# Editing an antibody Fv against an archaeal ArsR family regulator

The target was an ArsR family transcriptional regulator, or possibly one domain of it, from unclassified Candidatus Bathyarchaeota.

Target sequence: MELDFVDRAILDNMQGSVGVSELADRTGFARTTVLMHLHRLERLGIVVHKKVFTGRRGRPRLLYKLKRPHPSITATANPILIEFKKLRHLCRFEKGRWCKKIKKKCTPKNCPFPIR

Starting antibody Fv: VH: DVQLQESGPSLVKPSQTLSLTCSVTGDTIIYKSWSWIRKFPGNRLEYMGYVNALGDTVYNPSLKSRISITRDTSKNQYYLDLNSVTTEDTATYYCANGAYGYWGQGTLVTVSA VL: DIVLTQSPATLSVTPGNSVSLSCRASQSVDDRLHWYQQKSHESPRLLIKYTDELESGIPSRFSGSGSGTDFTLSINSVETEDFGMYFCQQSNSNPWTFGGGTKLEIK

Modelled complex:
């Protein structure tokens, strides 16, 4: 099971039960990106959620937390630099060795993400 | 325990660039967003902008092209550059994590001839 | 920009009494409204996040309520350590903005 950079950033910000908006605010990712990865992490059995009704008009708030420390996750739960080869394979900005985010070649030297 | 500490000059002349550093201890800056906030005389607070976990920035439109926020993950620091300052930029400058959360102690920057 | 209007500007209270501080937004901020306390010569301290979520380490006499455009910070049985400035802040729309503050002072 391989977690991408966004998965790891979300998990780094999970202290107790946390809402989607808080994770988005903590990481700076779009709310939709955070939610999509949370659904994936939930399908993998890494996180769980509960609904909290606040009495406000609209949808109930979803709070997420780690289900239980998984041995492989806790061993990698500290800040993790992603190997460039793995990041490039998963990167949505890479096309044909070109990085659409920085408009330069996709190389370890040019990469704007935390790599090793 | 996460701690944020602002550093930089306390006095800057008009038209110069204000440059500040935020040093973060107790957590890595890699997986979070980090912001700069300032408090003007008279207690008005203003978000200046932030840098996210991917290194992308969002700036307050009122600062437009004058502001630059950058980071150095190897030093666990992030930075503010504010160009072409005037006396209206005199304020206490804070670094902070994200949209809300922990703040540094703040540093007063005076812009004066 | 979303304008947050705090009222009253100053609130005088005798310790032991309860108070409510108001924050009104110029347009809906959903539940993304946060409250800070700032004492003289200190950094703002987060009290309440997302309208009603008490931050860890904050006394339970603080509580938040509201939604959309109308928000309230309540302090049950004010203690002498509670005097200072209180700010609301929204994170729903960029630029994120603060209210003008309410000064809580001893009567």
């Amino acid at each position: 099971m391989e977690l991408d950079f966004v998965d790891r950033a979300i998990l780094d910000n999970m202290q107790g039960s946390v809402g989607v908006s808080e994770l988005a605010d903590r990481t700076g990712f779009a709310r939709t990106t955070v939610l999509m990865h949370l659904h994936r992490l939930e399908r993998l059995g890494i996180v769980v959620h509960k609904k909290v009704f606040t009495g406000r008009r609209g949808r109930p708030r979803l709070l997420y937390k780690l289900k239980r420390p998984h041995p492989s996750i806790t061993a990698t739960a500290n800040p993790i630099l992603i190997e460039f080869k793995k990041l490039r394979h998963l990167c949505r900005f890479e096309k044909g060795r070109w990085c659409k985010k920085i408009k330069k070649k996709c190389t370890p030297k040019n990469c704007p993400f935390p790599i090793r | 325990d996460v701690q944020l500490q602002e550093s930089g000059p306390s006095l800057v002349k008009p038209s110069q660039t204000l440059s500040l550093t935020c040093s973060v201890t107790g957590d890595t800056i890699i997986y979070k967003s980090w912001s700069w906030i300032r408090k003007f005389p008279g207690n008005r607070l203003e978000y200046m902008g932030y840098v996210n976990a991917l290194g992308d920035t969002v700036y307050n439109p009122s600062l437009k092209s004058r502001i630059s926020i950058t980071r150095d993950t190897s030093k666990n620091q992030y930075y503010l550059d504010l160009n072409s300052v005037t006396t209206e930029d005199t304020a206490t400058y804070y670094c902070a994590n994200g949209a809300y959360g922990y703040w540094g102690q703040g540093t007063l920057v005076t812009v004066s001839a | 920009d979303i304008v947050l209007t705090q009222s009253p500007a100053t609130l005088s209270v005798t310790p032991g009494n309860s108070v409510s501080l108001s924050c009104r937004a110029s347009q809906s901020v959903d539940d993304r409204l946060h409250w800070y306390q700032q004492k003289s010569h200190e950094s703002p301290r987060l009290l309440i996040k997302y309208t009603d979520e008490l931050e860890s380490g904050i006394p339970s006499r603080f509580s938040g309520s509201g939604s959309g455009t109308d928000f309230t910070l309540s302090i049950n049985s004010v203690e002498t350590e509670d005097f200072g400035m209180y700010f609301c802040q929204q994170s729903n729309s960029n630029p994120w903005t603060f209210g003008g503050g309410t000064k809580l002072e001893i009567k």

The site included a helical face bearing target Phe5, Asp12 and Asn13, a helical stretch from Ser21 to Thr27, the adjoining loop at Gly28 and Phe29, and Arg61 on a strand. Antibody residues are marked heavy or light and numbered sequentially along each chain.

All structures and outcomes below came from computational prediction, and real binding may differ. Each round edited the baseline, the best design up to that point, and edits were carried forward only where stated.

## Round 1: heavy p.Lys32Trp and p.Tyr100Asp

Heavy Lys32, in CDR-H1, formed a salt bridge with target Asp12 and lay against Asn13. Heavy Tyr100, in CDR-H3, hydrogen-bonded to target Glu22 and rested on Asp25.

The double edit was predicted to be strongly deleterious, and no reliable complex emerged. Removing a charge pair and placing a carboxylate near acidic target residues could each have contributed.

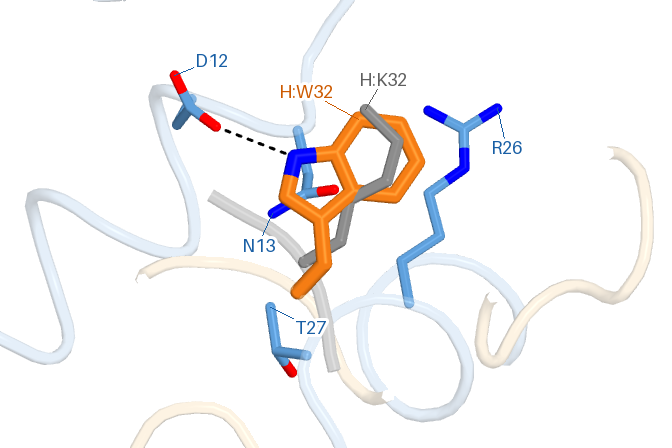
Heavy p.Lys32Trp near target Asp12, Asn13, Arg26 and Thr27, with the old side chain gray, the new one orange and the target blue. Dashes in these pictures mark polar contacts in a single prediction; only those that persist from model to model count as bonds in the text.

## Round 2: heavy p.Ile30Gln, p.Tyr50Phe and p.Asp56Thr

Heavy Ile30, in CDR-H1, leaned on target Phe5. In CDR-H2, heavy Tyr50 grazed target Gly28, and heavy Asp56 had no lasting partner.

This variant was expected to be a stronger binder and became the baseline. Heavy Gln30 kept the Phe5 contact, Phe50 settled against target Gly28, and Thr56 stayed clear. Closer packing at the loop may have helped, although no edit was isolated.

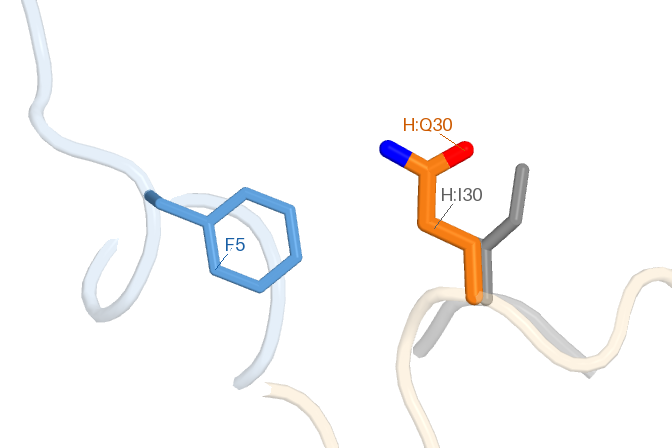
Heavy p.Ile30Gln beside target Phe5.

## Round 3: heavy p.Gly26Ala and p.Lys32Ser, light p.Tyr50Phe

Heavy Gly26, in CDR-H1, lay outside the interface, while heavy Lys32 paired with target Asp12. Light Tyr50, in CDR-L2, covered target Ser21 and Glu22 and hydrogen-bonded to their backbone and to Asp25.

A much weaker binder was predicted, with no dependable placement on the target. Losing the lysine's charge, the tyrosine's hydroxyl or both was a plausible cause.

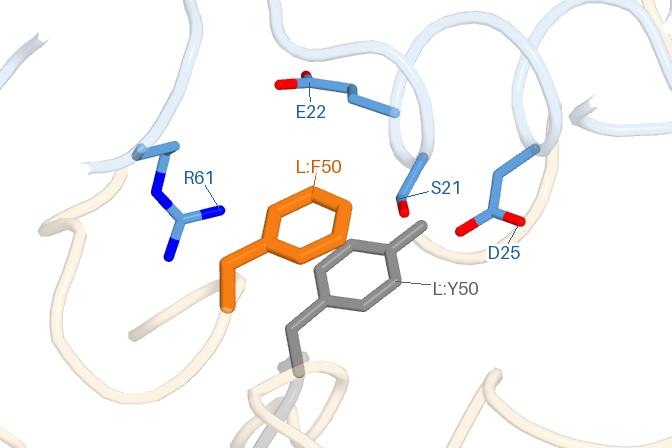
Light p.Tyr50Phe with target Ser21, Glu22, Asp25 and Arg61.

## Round 4: heavy p.Tyr31Ser, p.Lys32Arg and p.Leu54Ile

Heavy Tyr31, next to the salt-bridging Lys32, spread across target Phe5, Arg8, Ala9 and Asp12. Heavy Leu54, in CDR-H2, nestled against target Phe5 and Phe29.

The set was predicted to be deleterious. The antibody shifted, and heavy Ser31 hydrogen-bonded to target Asp12 but covered less of the helix. Heavy Arg32 hydrogen-bonded to target Asn13, lost the salt bridge and approached the like-charged Arg26. Heavy Ile54 retained both phenylalanines, so the cost probably arose in CDR-H1.

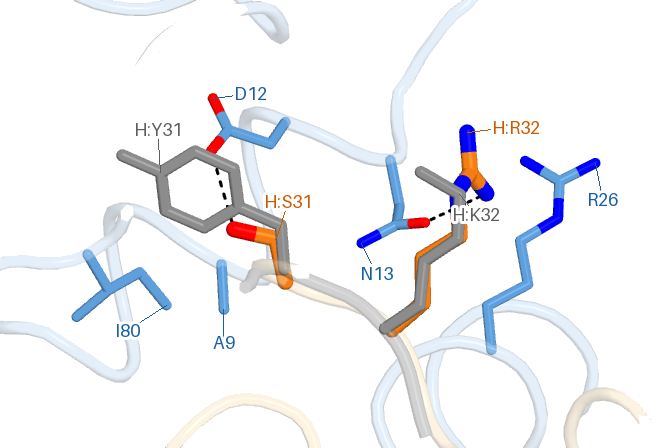
Heavy p.Tyr31Ser and p.Lys32Arg among target Ala9, Asp12, Asn13 and Arg26.

## Round 5: heavy p.Ser33Val

Heavy Ser33, in CDR-H1, made a backbone-to-backbone hydrogen bond with target Arg26 and touched Thr27.

Valine was expected to give a weaker binder. The backbone bond survived and the side chain pressed on Arg26 and Thr27, but the antibody moved, loosening CDR-H2 from target Gly28 and Phe29. Branching so near the backbone may have been awkward here.

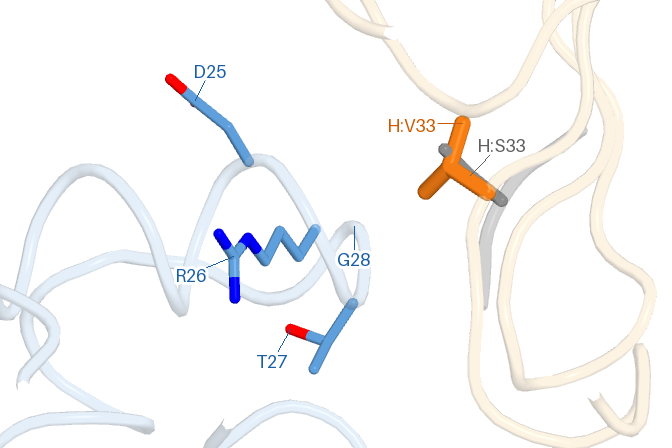
Heavy p.Ser33Val beside target Asp25 to Gly28.

## Round 6: heavy p.Lys32Trp and p.Ser33Thr

These neighbors linked the target's helices, heavy Lys32 reaching Asp12 and Asn13 while heavy Ser33 met Arg26 and Thr27.

Together the edits were predicted to be highly deleterious, leaving the binding geometry uncertain. Tryptophan could not supply the charge pair, and threonine branches like valine, so either may have mattered.

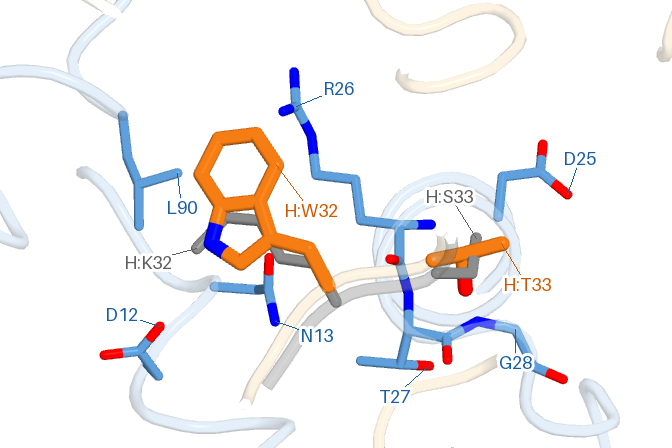
Heavy p.Lys32Trp and p.Ser33Thr near target Asp12, Asn13, Arg26 and Thr27.

## Round 7: heavy p.Gly98Thr, light p.Tyr50Ser and p.Ser91Tyr

All three positions bordered target Asp25. Heavy Gly98, in CDR-H3, brushed it, while light Tyr50 and light Ser91, in CDR-L3, hydrogen-bonded to it.

The variant was expected to be a weaker binder. In a shifted complex, heavy Thr98 remained marginal, light Ser50 lost the target, and light Tyr91 lay against target Ser21 and Asp25. The new ring apparently did not compensate for the one removed.

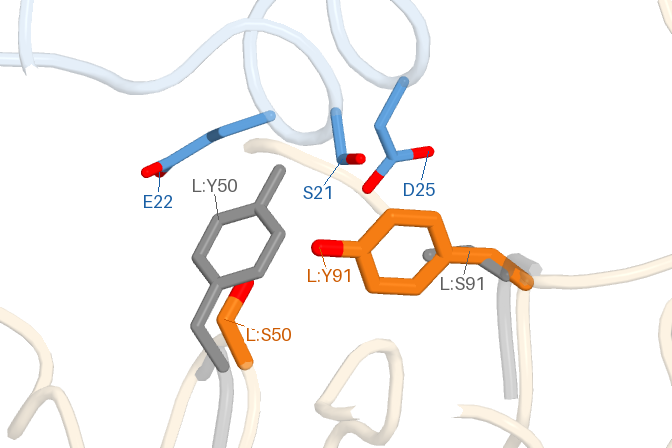
Light p.Tyr50Ser and p.Ser91Tyr with target Ser21, Glu22 and Asp25.

## Round 8: heavy p.Ser33Leu

The baseline serine at heavy position 33 touched target Thr27 and bonded through its backbone to Arg26.

Leucine was predicted to be neutral. It kept that bond and reached target Gly28, while heavy Phe50 and Asn52 gave up some packing on the loop. Since leucine is larger than valine, shape seemed a better explanation than size for the result in round 5.

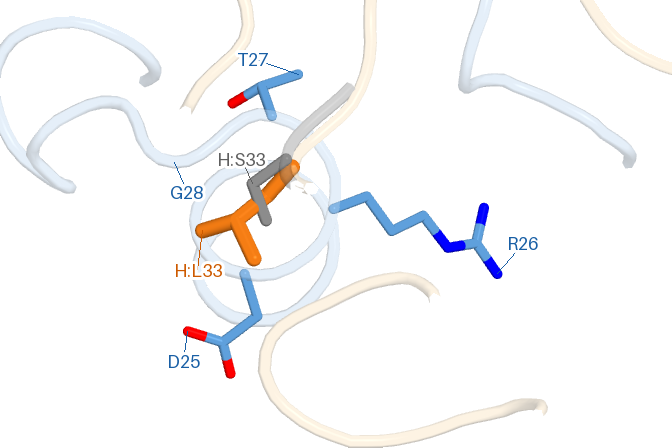
Heavy p.Ser33Leu alongside target Asp25 to Gly28.

## Round 9: heavy p.Gly26Gln, p.Phe50Thr and p.Leu54Phe

Heavy Gly26 had no target partner, heavy Phe50 rested on target Gly28, and heavy Leu54 on target Phe5 and Phe29.

Predicted binding was essentially unchanged. Heavy Gln26 and Thr50 made no steady contact, whereas Phe54 extended the hydrophobic cluster to target Val6. A gain and a loss may have cancelled, or both positions may simply have been tolerant.

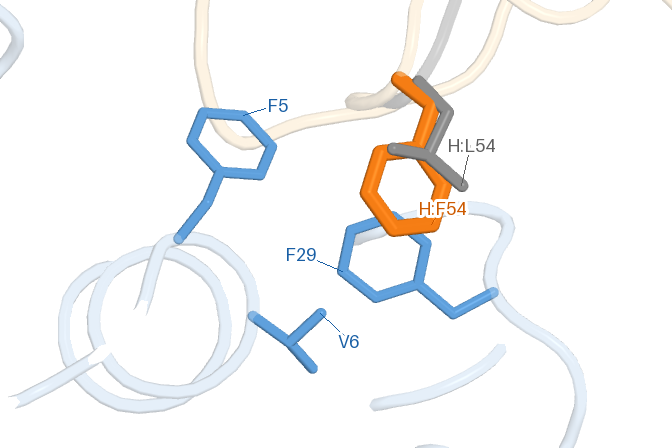
Heavy p.Leu54Phe with target Phe5, Val6 and Phe29.

## Round 10: light p.Ser91Gly

Light Ser91 offered a hydrogen bond to target Asp25.

Its replacement was predicted to be neutral. Glycine made no contact, which suggested that the serine's bond was worth little, as often happens when water can serve equally well.

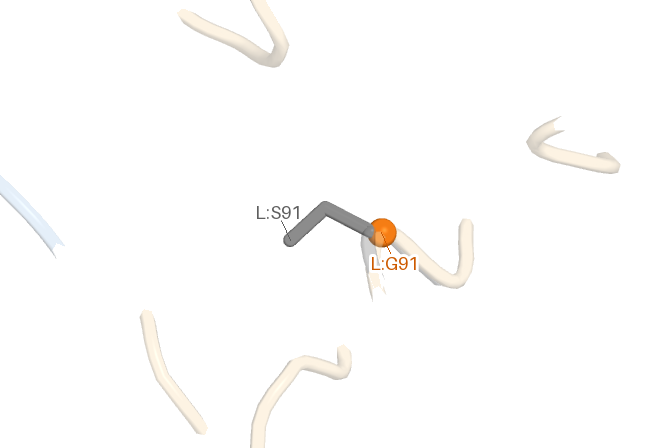
Light p.Ser91Gly, with no target residue near enough to be drawn.

## Round 11: heavy p.Thr28Trp, p.Lys32Thr and p.Leu54Tyr

Heavy Thr28, in CDR-H1, did not engage the target. Heavy Lys32 bridged to target Asp12, and heavy Leu54 met target Phe5 and Phe29.

A weaker binder was expected. Heavy Trp28 found no partner and Tyr54 preserved the hydrophobic contacts. Heavy Thr32 hydrogen-bonded to target Asn13 but could not replace the salt bridge, the likeliest loss, although CDR-H3 contacts also thinned.

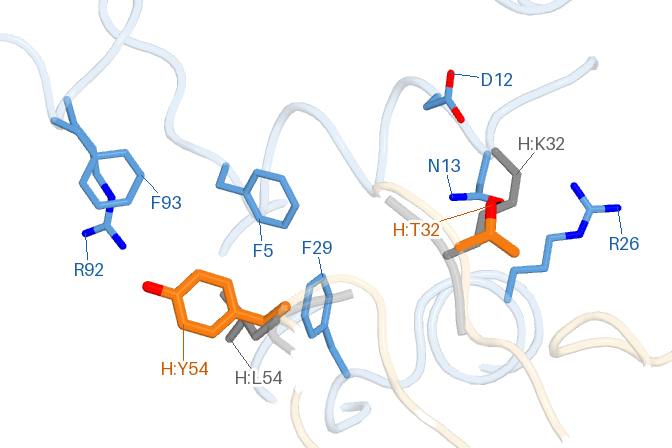
Heavy p.Lys32Thr and p.Leu54Tyr with target Phe5, Asp12, Asn13 and Phe29.

## Round 12: heavy p.Gln30Arg and p.Ser33Ala

Heavy Gln30 lay on target Phe5, and heavy Ser33 adjoined target Arg26 and Thr27.

The pair was predicted to be beneficial and entered the baseline. Heavy Arg30 stayed on Phe5, and Ala33 kept the backbone bond to Arg26 while relinquishing Thr27. Arginine can interact favorably with aromatic rings, but the contacts did not clearly explain the gain.

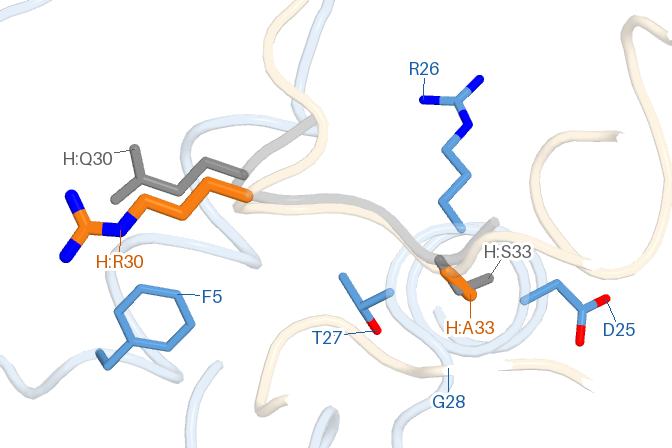
Heavy p.Gln30Arg and p.Ser33Ala with target Phe5 and Asp25 to Gly28.

## Round 13: light p.Ser91Arg

Light Ser91 still held its hydrogen bond to target Asp25.

With arginine, the antibody was expected to be a much stronger binder, and this design became the baseline. Light Arg91 packed against Asp25 and formed a salt bridge with it. Light Lys49, in the framework, drew against target Glu22, while CDR-H3 released Glu22 and Asp25. The gain belonged to this single edit, probably because a long cationic side chain complemented the carboxylate better than a short hydroxyl.

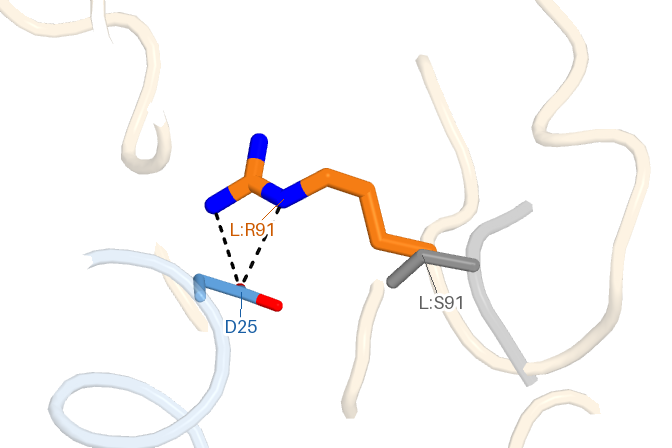
Light p.Ser91Arg beside target Asp25.

## Round 14: heavy p.Arg30Tyr

Heavy Arg30 rested against target Phe5.

The edit was predicted to be neutral. Tyrosine left Phe5 and only skimmed target Asp12 and Arg92, so this position's contact with Phe5 appeared dispensable.

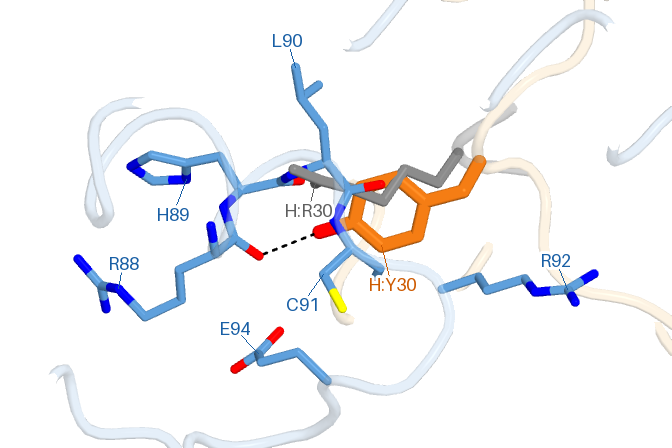
Heavy p.Arg30Tyr near target Arg88 to Arg92 and Glu94.

## Round 15: heavy p.Asn52Asp, light p.Arg91Gly and p.Trp96Tyr

Heavy Asn52, in CDR-H2, hydrogen-bonded to the backbone of target Gly28 and lay against the loop. Light Arg91 paired with target Asp25, which light Trp96, in CDR-L3, just reached.

The combination was predicted to be severely deleterious. Heavy Asp52, lacking an amide donor, kept the packing but lost the hydrogen bond. Light Gly91 lost the salt bridge, and Tyr96 remained peripheral. Given rounds 10 and 13, removing the arginine probably explained much of the decline.

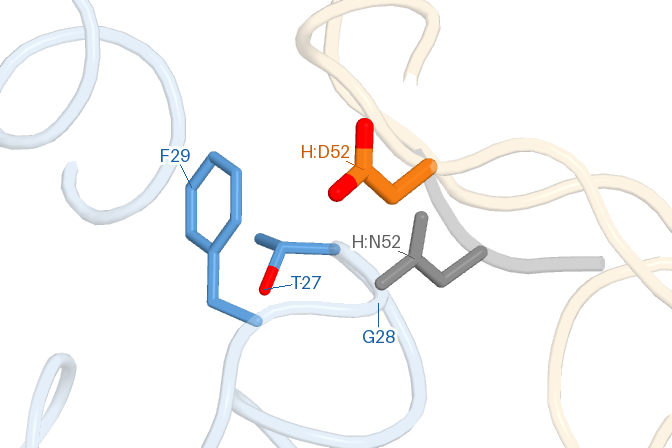
Heavy p.Asn52Asp against target Thr27, Gly28 and Phe29.

## Round 16: heavy p.Thr28Ser, p.Ala33Ser and p.Phe50Tyr

Heavy Thr28 was free of the target, heavy Ala33 met target Arg26 and Thr27, and heavy Phe50 covered target Gly28.

The variant was expected to bind about as well as the baseline. Heavy Ser28 stayed clear, and the restored Ser33 and Tyr50 made the same contacts as the residues they replaced. A hydroxyl at either position seemed to matter little in this background.

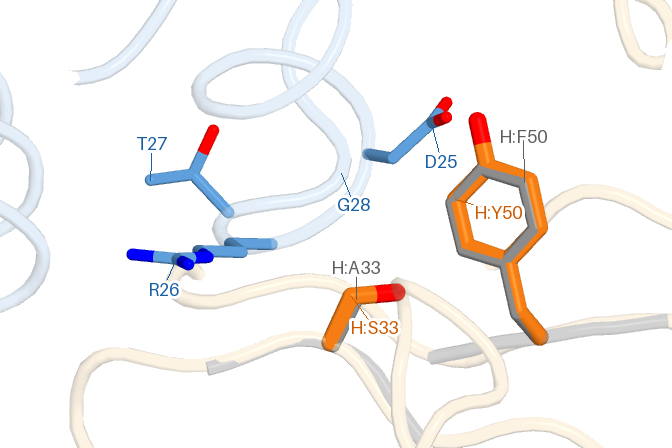
Heavy p.Ala33Ser and p.Phe50Tyr around target Asp25 to Gly28.

## Round 17: heavy p.Tyr31Arg, light p.Tyr50Lys and p.Asp52Asn

Heavy Tyr31 covered target Phe5, Ala9 and Asp12. In CDR-L2, light Tyr50 engaged target Ser21, Glu22, Asp25 and Arg61, and light Asp52 formed a salt bridge with Arg61.

The result was expected to be a far weaker binder. Heavy Arg31 paired with target Asp12 but neared the like-charged Arg8, and heavy Lys32 lost its own bridge. Light Lys50 touched only target Ser21, and light Asn52 held Arg61 by a hydrogen bond alone. Added positive charge apparently could not offset these losses.

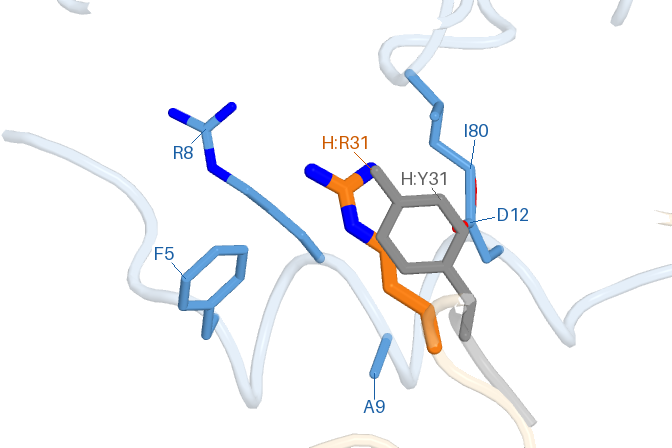
Heavy p.Tyr31Arg among target Phe5, Arg8, Ala9 and Asp12.

## Round 18: heavy p.Ala33Arg and p.Leu54Arg, light p.Asn92Leu

Heavy Ala33 sat against target Arg26 and Thr27, and heavy Leu54 against target Phe5 and Phe29. Light Asn92, in CDR-L3, hydrogen-bonded through its backbone to target Arg31.

These edits were predicted to be strongly deleterious, and the antibody could not be placed with confidence. Arginine may have been unwelcome beside target Arg26 or in the hydrophobic patch, but the causes could not be separated.

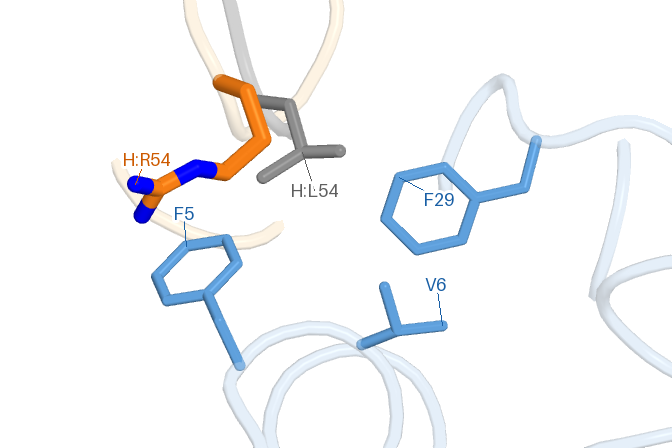
Heavy p.Leu54Arg near target Phe5, Val6 and Phe29.

## What the predictions favored

The best design came from round 13. It carried heavy p.Ile30Arg, p.Ser33Ala, p.Tyr50Phe and p.Asp56Thr with light p.Ser91Arg. Its interface was modelled with confidence, and it was expected to be a much stronger binder than the starting Fv.

Final sequence: VH: DVQLQESGPSLVKPSQTLSLTCSVTGDTIRYKAWSWIRKFPGNRLEYMGFVNALGTTVYNPSLKSRISITRDTSKNQYYLDLNSVTTEDTATYYCANGAYGYWGQGTLVTVSA VL: DIVLTQSPATLSVTPGNSVSLSCRASQSVDDRLHWYQQKSHESPRLLIKYTDELESGIPSRFSGSGSGTDFTLSINSVETEDFGMYFCQQRNSNPWTFGGGTKLEIK

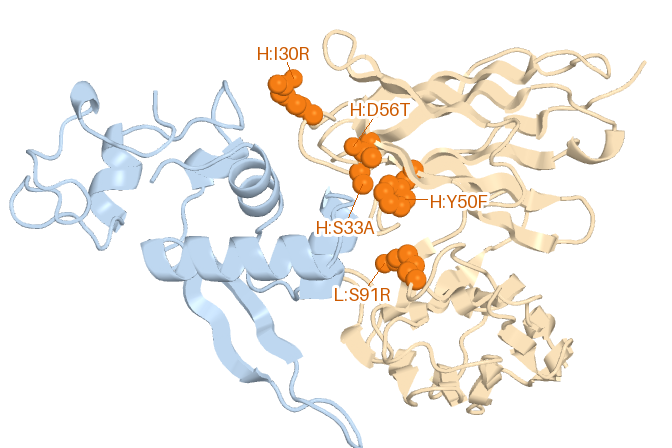
The final complex, with the target pale blue, the antibody pale orange and side chains that differ from the start shown as orange spheres.

The predictions favored well-placed positive charges opposite the target's carboxylates. The clearest case was arginine at light 91, facing target Asp25. Lysine at heavy 32 served target Asp12, and every variant replacing it fared worse, even with arginine, though always alongside other edits. Light Lys49 paired with target Glu22, while light Asp52 and Glu53 complemented target Arg61.

Tyrosine was favored at heavy 31, across the helix bearing target Phe5, and at light 50, over target Ser21 to Asp25, again on evidence from combined edits. Target Phe5 and Phe29 suited a hydrophobic residue such as leucine or phenylalanine at heavy 54, and the backbone of target Gly28 accepted a hydrogen bond from heavy Asn52. Heavy 33 bonded through its backbone and accommodated alanine, serine or leucine, while heavy 30 and 50 appeared permissive.

The predictions argued against valine at heavy 33 and, less directly, against removing the salt bridges to target Asp12 and Asp25, replacing either anchoring tyrosine, or adding positive charge near target Arg8, Arg26 or the phenylalanine patch.